# Changing a nanobody against CusF

The target is the Cu/Ag efflux protein CusF.

Target sequence: MMRTSAISAFFSFSLRCSAVMAAVAVPLAGVSQAAEPAVQAKASGEVRRVDAANGKVTIKHGAIPELELGAMTLVYRISPELIVLVKPGDNIRFTATRTDGQYWVIAID

Starting nanobody, numbered sequentially along its chain: QVQLVESGGGLVQAGGSLRLSCAASGFTSSIKSMAWYRQAPGKEREWVAAINASTGYAKYADSVKGRFTISRDNAKNTVYLQMNSLKPEDTAVYYCYVYSTGHYWGQGTQVTVSA

Predicted starting complex, target first:
């Protein structure tokens, strides 16, 4: 009949697994809290600069059509556990996303 | 199955030291990096330290630089956090974190620093 399920903002149980990257749908009566996942794109490029203090990495890459990016050198936000994986001059395969007007590296292969 | 087992938490007086351990097991892919996070009551979880599993390159949050040291034992897939000169503000649940093909979290260990 009706598939209406209340979606709450978060599972408290999943806070420990979702603290950083996990998407968690939490049912809540009468409120839709689920958001569409941001577009993610796999890409490759050369790391040009690492600013570990500010959580930024500069990557020279080819076009990334899924993110509407041409071939360019762009500054990405990156978490501390990922930034320790890269150094200037590295050629990397990575997953990028755009959130709140900022570009993020969310995985490094 | 993947397991992260934290130990070494407890109660300590300000100025004291603790050493946290996190043993990682059950990973079928190489561990790429390991980290420690913490969450104080009423606060958001914050990053403390991270280490590259291959090179040993480490990075620290400003609030712990010079007092905490992250290290690992490659043979045991174990990451450590040596915490020196502890302050009451370091009181939190400390979580082990591992990055490999995905993101993995431990259940946390309580550290309480009394004045």
């Amino acid at each position: 009949m009706m598939r209406t399920s209340a979606i709450s903002a978060f599972f408290s149980f999943s806070l420990r697994c979702s603290a950083v990257m996990a998407a968690v749908a939490v049912p809540l009566a009468g409120v839709s809290q689920a958001a569409e996942p941001a577009v993610q794109a796999k890409a490759s490029g050369e790391v040009r600069r690492v600013d570990a203090a500010n959580g930024k990495v500069t990557i020279k890459h080819g076009a990334i059509p899924e993110l509407e990016l041409g071939a360019m050198t762009l500054v990405y936000r990156i978490s501390p556990e990922l930034i320790v994986l890269v150094k200037p001059g590295d050629n990397i395969r990575f997953t990028a996303t755009r959130t709140d007007g900022q570009y993020w590296v969310i995985a490094i292969d | 199955q993947v397991q992260l087992v934290e130990s070494g938490g407890g109660l300590v007086q300000a100025g004291g030291s603790l050493r946290l351990s996190c043993a990682a097991s059950g990973f079928t892919s190489s561990i790429k990096s390991m980290a420690w996070y913490r969450q104080a009551p009423g606060k958001e979880r914050e990053w403390v330290a991270a280490i590259n599993a291959s090179t040993g390159y480490a990075k620290y949050a400003d609030s712990v630089k010079g007092r905490f040291t992250i290290s690992r034992d490659n043979a045991k897939n174990t990451v450590y956090l040596q915490m020196n000169s502890l302050k009451p503000e370091d009181t939190a649940v400390y979580y082990c974190y591992v990055y490999s093909t995905g993101h993995y979290w431990g259940q946390g260990t309580q550290v309480t620093v009394s004045a």

Every structure and binding outcome here is a computed prediction, with nothing measured.

## The binder's face around target E81

Binder A35, in CDR1, only grazes target E81. Rank the candidate A35→K against its parent, the best design so far (here the starting nanobody): which is predicted to bind more strongly?

Result: The parent, by a wide margin. The candidate has no reliable modelled pose, so its contacts cannot be read. A lysine near a glutamate sounds attractive, but there may be too little room for such a long side chain.

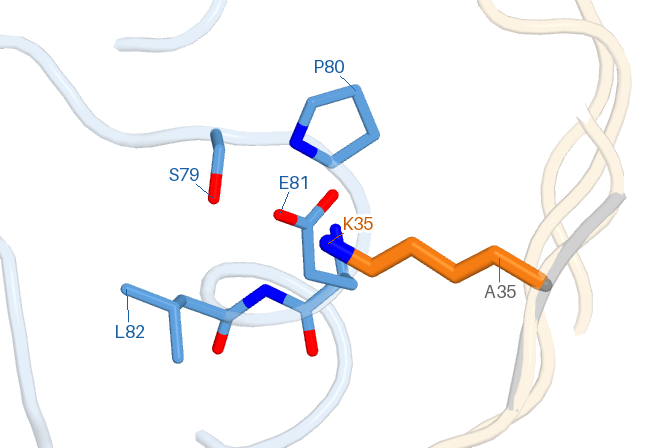
A35→K laid onto the parent's pose, with the old side chain gray, the new one orange and target S79, P80, E81 and L82 blue. In every panel, a dashed line is a polar contact in that particular model; some don't hold up in repeat predictions, and the text doesn't count them.

Binder Y97, in CDR3, lies against target E81 and hydrogen-bonds to it. Is the Y97→P candidate going to bind worse?

Result: No, about equally in the prediction, and the parent stays. Proline makes no lasting target contact, and binder K59 loses its hydrogen bond to the backbone of target A52. However, binder H103 now rests against target E81 and hydrogen-bonds to it, which may make up for the missing tyrosine.

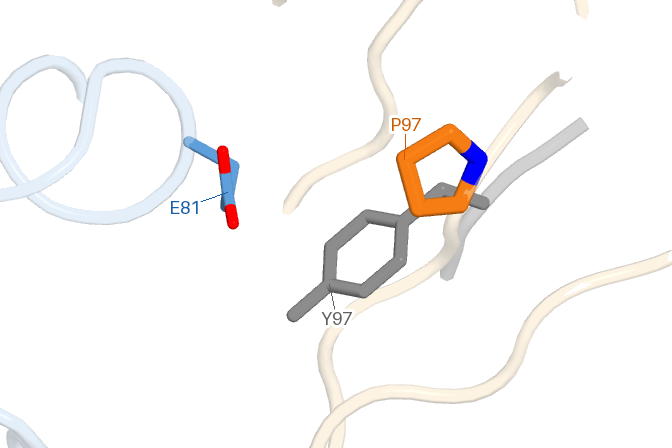
Y97→P beside target E81.

Would the A35→S candidate, which adds a hydroxyl to the binder alanine that brushes target E81, bind less well than the parent?

Result: No, it is predicted to bind about as well, and alanine is kept. Serine also makes only glancing contact with target E81. Taken with the lysine result, this suggests that the position accepts small side chains but gains nothing from a hydroxyl.

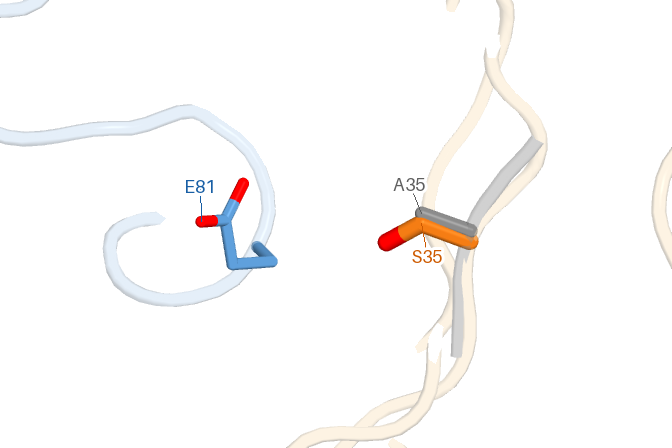
A35→S beside target E81.

## The loops around target V84 and L85

Binder N52, in CDR2, sits against target V84 and hydrogen-bonds to its backbone. Between N52→H and the parent, which binds more strongly?

Result: The parent is predicted to bind more strongly. Histidine touches target V84 and L85, but the backbone hydrogen bond is gone and the binder shifts. The compact amide probably meets that backbone at a distance and angle that the bulkier ring cannot reproduce.

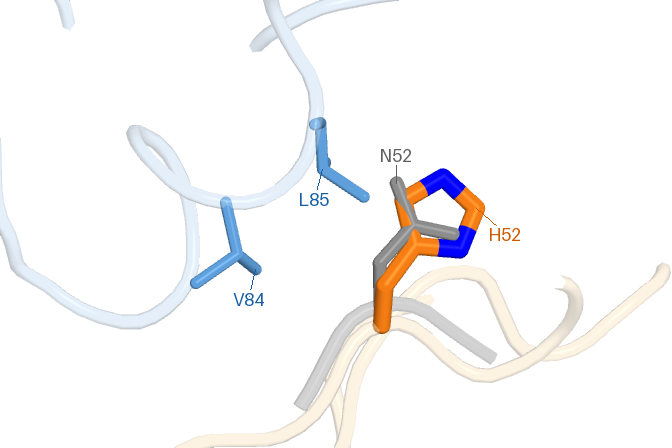
N52→H with target V84 and L85.

Binder Y99, in CDR3, covers target L82 and L85 and hydrogen-bonds to the backbone of target I108. Is the Y99→D candidate going to bind worse?

Result: Yes, far worse by prediction. Aspartate hardly reaches the leucines, the bond to target I108 disappears, and binder Y97 loses its hydrogen bond to target E81. A short, charged side chain is likely a poor substitute for an aromatic ring over this hydrophobic patch.

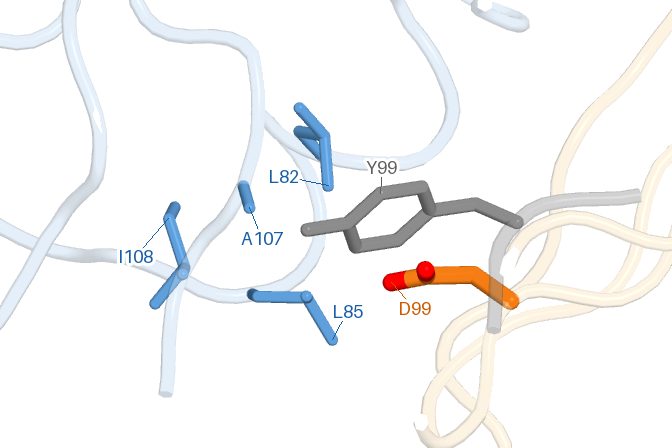
Y99→D with target L82, L85, A107 and I108.

Binder S33, in CDR1, hydrogen-bonds to the backbone of target E81. Would the S33→D candidate bind less well than the parent?

Result: Yes, it is expected to bind far less well. No trustworthy pose emerges, so the reason is a guess from chemistry. Aspartate would bring a negative charge close to target E81, and unlike serine its side chain normally cannot donate a hydrogen bond.

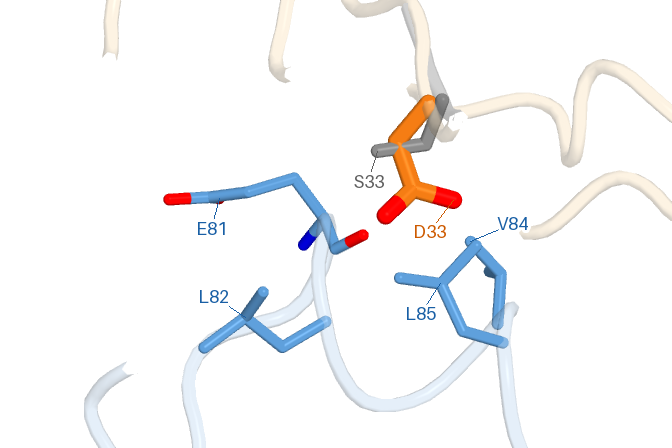
S33→D laid onto the parent's pose, with target E81, L82, V84 and L85.

## CDR2 beside target A52

Binder K59 leans on target A52 and hydrogen-bonds to its backbone. Rank the charge reversal K59→E against the parent: which binds more strongly?

Result: The candidate appears stronger in the prediction and becomes the parent. The binder settles into a shifted pose, with its E59 against target A52 and V84 and without the former hydrogen bond. The new seating may suit the surface around target V84, though the contacts do not show why a negative charge would help.

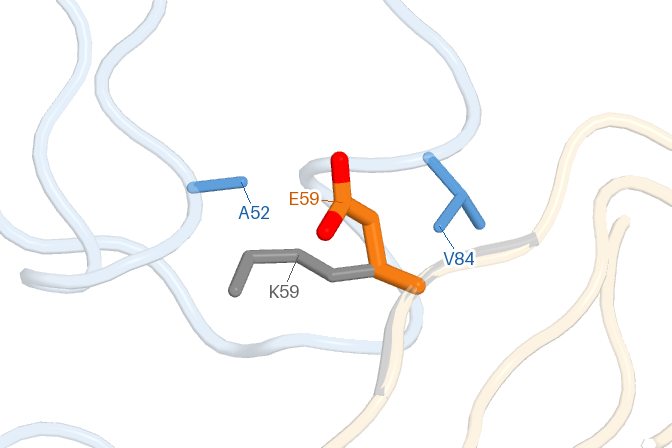
K59→E with target A52 and V84, the earlier binder laid onto the new pose.

## The C-terminal end of CDR3

Binder Y104 has no consistent contact with the target. Is the Y104→F candidate, which removes its hydroxyl, going to bind worse?

Result: No, the two are predicted to bind about equally, and tyrosine stays. The pose moves, but phenylalanine likewise finds no stable partner on the target. The hydroxyl seems to contribute little to this interface.

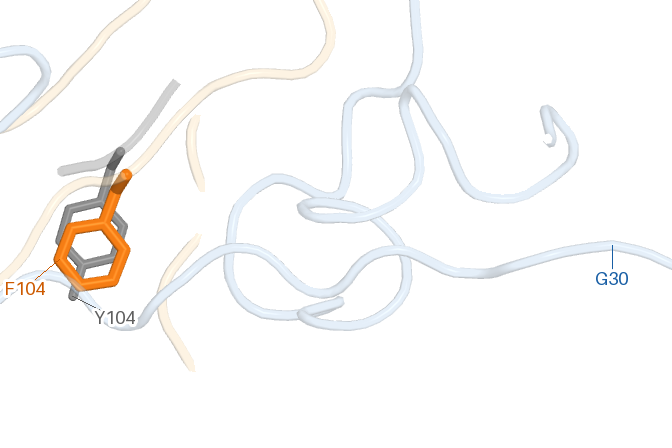
Y104→F with target G30.

Neighbouring binder H103 also lacks a lasting target contact in the parent. Would the H103→R candidate bind less well?

Result: No, it is predicted to bind better, and H103→R joins K59→E in the parent. The pose adjusts, and arginine hydrogen-bonds to the backbone of target I106, in a strand. Its long, flexible side chain probably spans a gap that histidine leaves open.

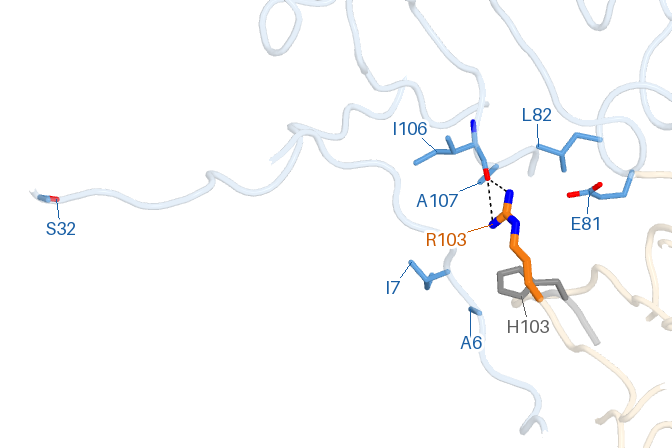
H103→R with nearby target residues, including E81, L82, I106 and A107.

Binder R103 now reaches the backbone of target I106. Set R103→F against the parent: which binds more strongly?

Result: Neither; they look equivalent as modelled, so arginine remains. Phenylalanine gives up the hydrogen bond and instead lies against target E81 and L82. That packing apparently repays the loss, suggesting that a large side chain can serve here without a positive charge.

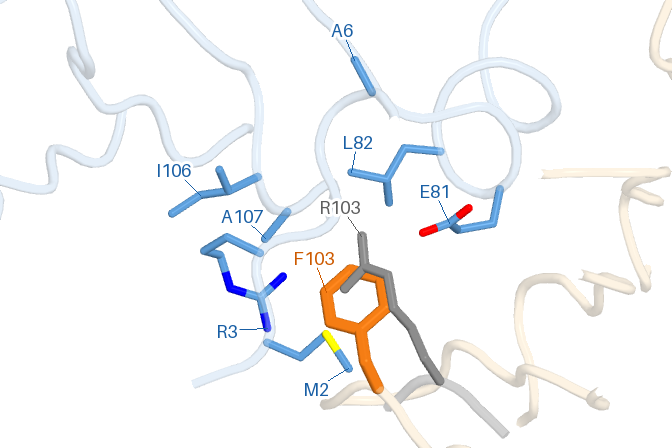
R103→F with nearby target residues, including E81, L82, I106 and A107.

## CDR1 against the target's helix

In the current parent, binder S33 touches target L85 as well as hydrogen-bonding to the backbone of target E81. Is the S33→V candidate going to bind worse?

Result: No, predicted binding is about equal, and serine is retained. Valine trades the hydrogen bond for contact with target E81, V84 and L85. As the pose shifts, binder A50 moves from target P80 to E81, and binder Y97 loses its hydrogen bond to that glutamate. The extra packing from a compact, nonpolar side chain may balance these losses.

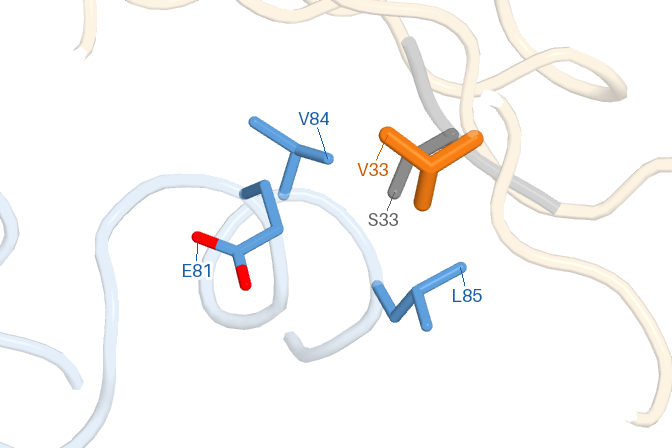
S33→V with target E81, V84 and L85.

Would S33→N, which puts an amide where the binder's serine meets target L85 and the E81 backbone, bind less well than the parent?

Result: Yes, far less well in the prediction. Asparagine keeps the backbone hydrogen bond and touches target V84 and L85. As with valine, binder A50 switches from target P80 to E81 and binder Y97 loses its hydrogen bond, so the contacts do not explain the large drop. Since aspartate also fares badly, a polar group larger than serine's may be costly to bury here.

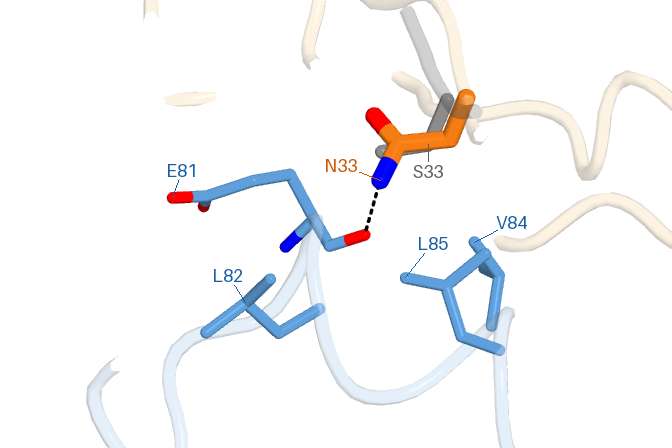
S33→N with target E81, L82, V84 and L85.

## CDR3 across the target's helix and strand

Binder Y97 still rests on target E81 and hydrogen-bonds to it. Rank Y97→L against the parent: which binds more strongly?

Result: The candidate is predicted to be stronger, and Y97→L is carried forward with the earlier two changes. Leucine keeps contact with target E81 without the hydrogen bond. Binder R103 now lies against that glutamate, forms a salt bridge with it and hydrogen-bonds to target S79. The smaller leucine probably makes room for arginine while still supporting the interface, so the benefit may come largely through a neighbour.

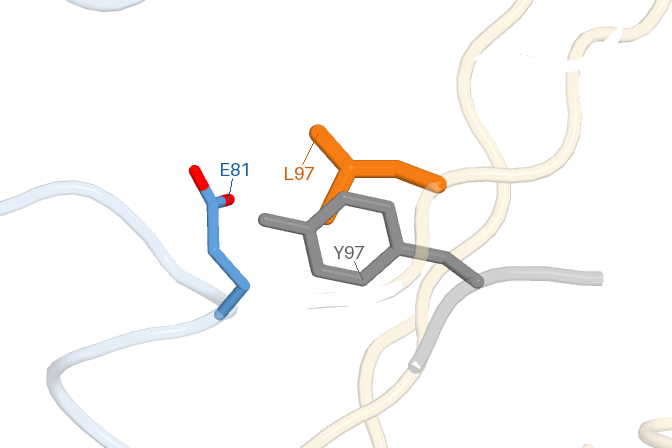
Y97→L beside target E81.

Binder R103 now has its salt bridge and packing with target E81, plus hydrogen bonds to target S79 and the I106 backbone. In this setting, is the R103→F candidate going to bind worse?

Result: No, the prediction is again about equal, and the parent keeps arginine. Phenylalanine settles against target E81 and L82, and binder Y37, in the framework, gains packing against target E81. Polar groups must shed water to pair up, which may be why a ring's simple packing can match arginine's network.

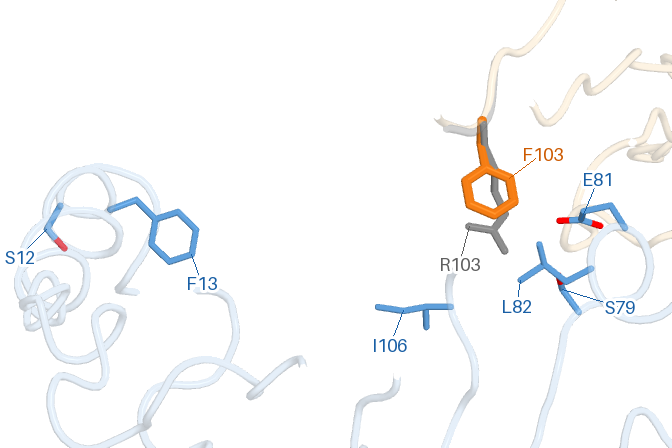
R103→F with nearby target residues, including S79, E81, L82 and I106.

Binder L97 sits against target E81. Would the L97→P candidate bind less well than the parent?

Result: Yes, its computed binding is far weaker. Proline has no stable target contact, and binder R103 loses its hydrogen bond to the backbone of target I106. Binder S33 and Y37 gain packing against target E81, evidently too little to compensate.

Proline was tolerated earlier, when it replaced tyrosine and binder H103 stepped in. Here it may remove support for a loop arrangement built around leucine and arginine. The effect of a residue depends on what it replaces and what surrounds it.

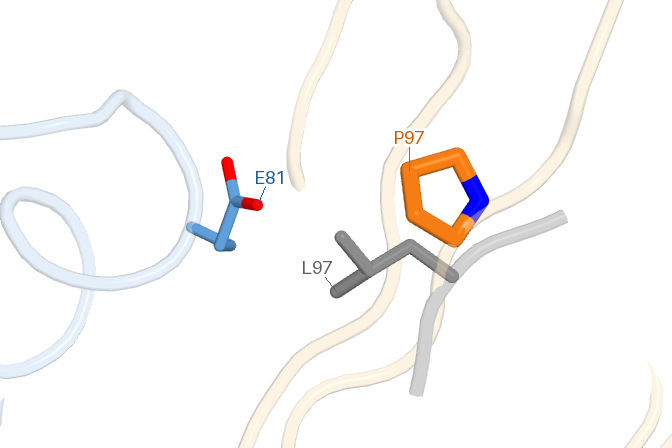
L97→P beside target E81.

Binder Y99 continues to cover target L82 and L85 and to hydrogen-bond to the I108 backbone. Which binds more strongly, Y99→R or the parent?

Result: The parent, according to the prediction. The new arginine touches target L82 and hydrogen-bonds to the I106 backbone, but lets go of L85 and I108. Binder S33 gains contact with target E81, while binder R103 loses its packing there and its hydrogen bonds to target S79 and I106. As with aspartate, a charged side chain seems to cover the leucines less well than tyrosine, and the two arginines may also compete for the same backbone.

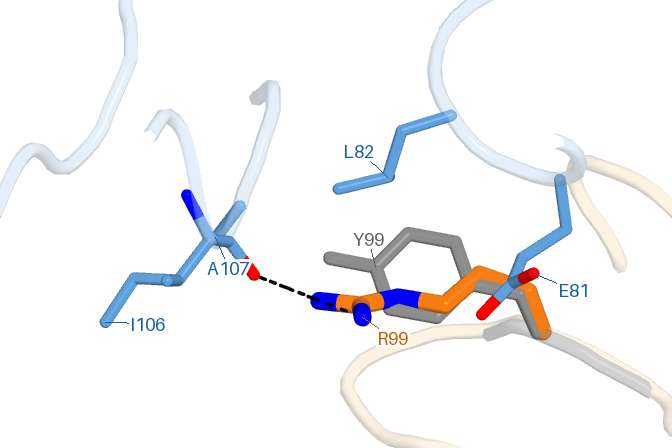
Y99→R with target E81, L82, I106 and A107, the earlier binder laid onto the new pose.

## The whole interface

The best design overall is K59→E + Y97→L + H103→R. It is predicted to bind far better than the starting nanobody, and its interface is modelled with confidence.

Final sequence: QVQLVESGGGLVQAGGSLRLSCAASGFTSSIKSMAWYRQAPGKEREWVAAINASTGYAEYADSVKGRFTISRDNAKNTVYLQMNSLKPEDTAVYYCLVYSTGRYWGQGTQVTVSA

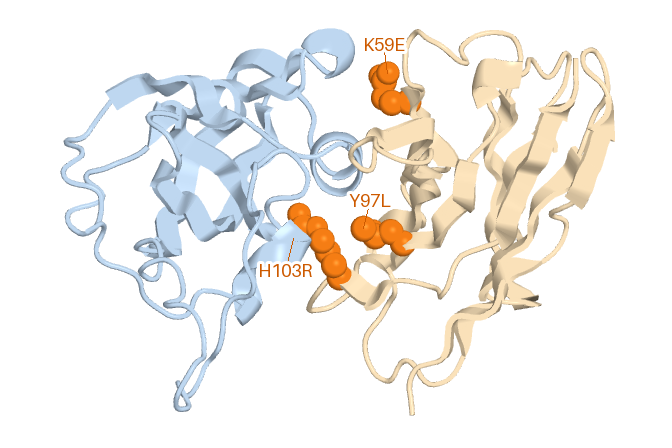
The final complex, with the target pale blue, the binder pale orange and the side chains of K59→E + Y97→L + H103→R as orange spheres.

The predictions favor a binder that covers the target's helical stretch from P80 to L85 and hydrogen-bonds to the backbone there and on the nearby strand. Binder Y99 does both, with an aromatic ring over target L82 and L85 and a bond to I108. Binder K32 also meets target L85 and I108, while binder W47, A50 and Y57 cover target P80 and V84 between them, and binder Y37 hydrogen-bonds to target E81. Those five binder residues are never varied, so their importance is inferred from contacts alone.

Close to the helix, the predictions favor compact binder side chains: serine or valine at 33, alanine or serine at 35, and asparagine at 52. At binder position 59 they prefer glutamate to lysine. Around target E81 they favor leucine at binder 97, paired with a large side chain at 103, either arginine for polar contacts or phenylalanine for packing.

In the binder, they argue against lysine at 35, aspartate or asparagine at 33, histidine at 52, either charge at 99, and proline in place of L97 alongside R103.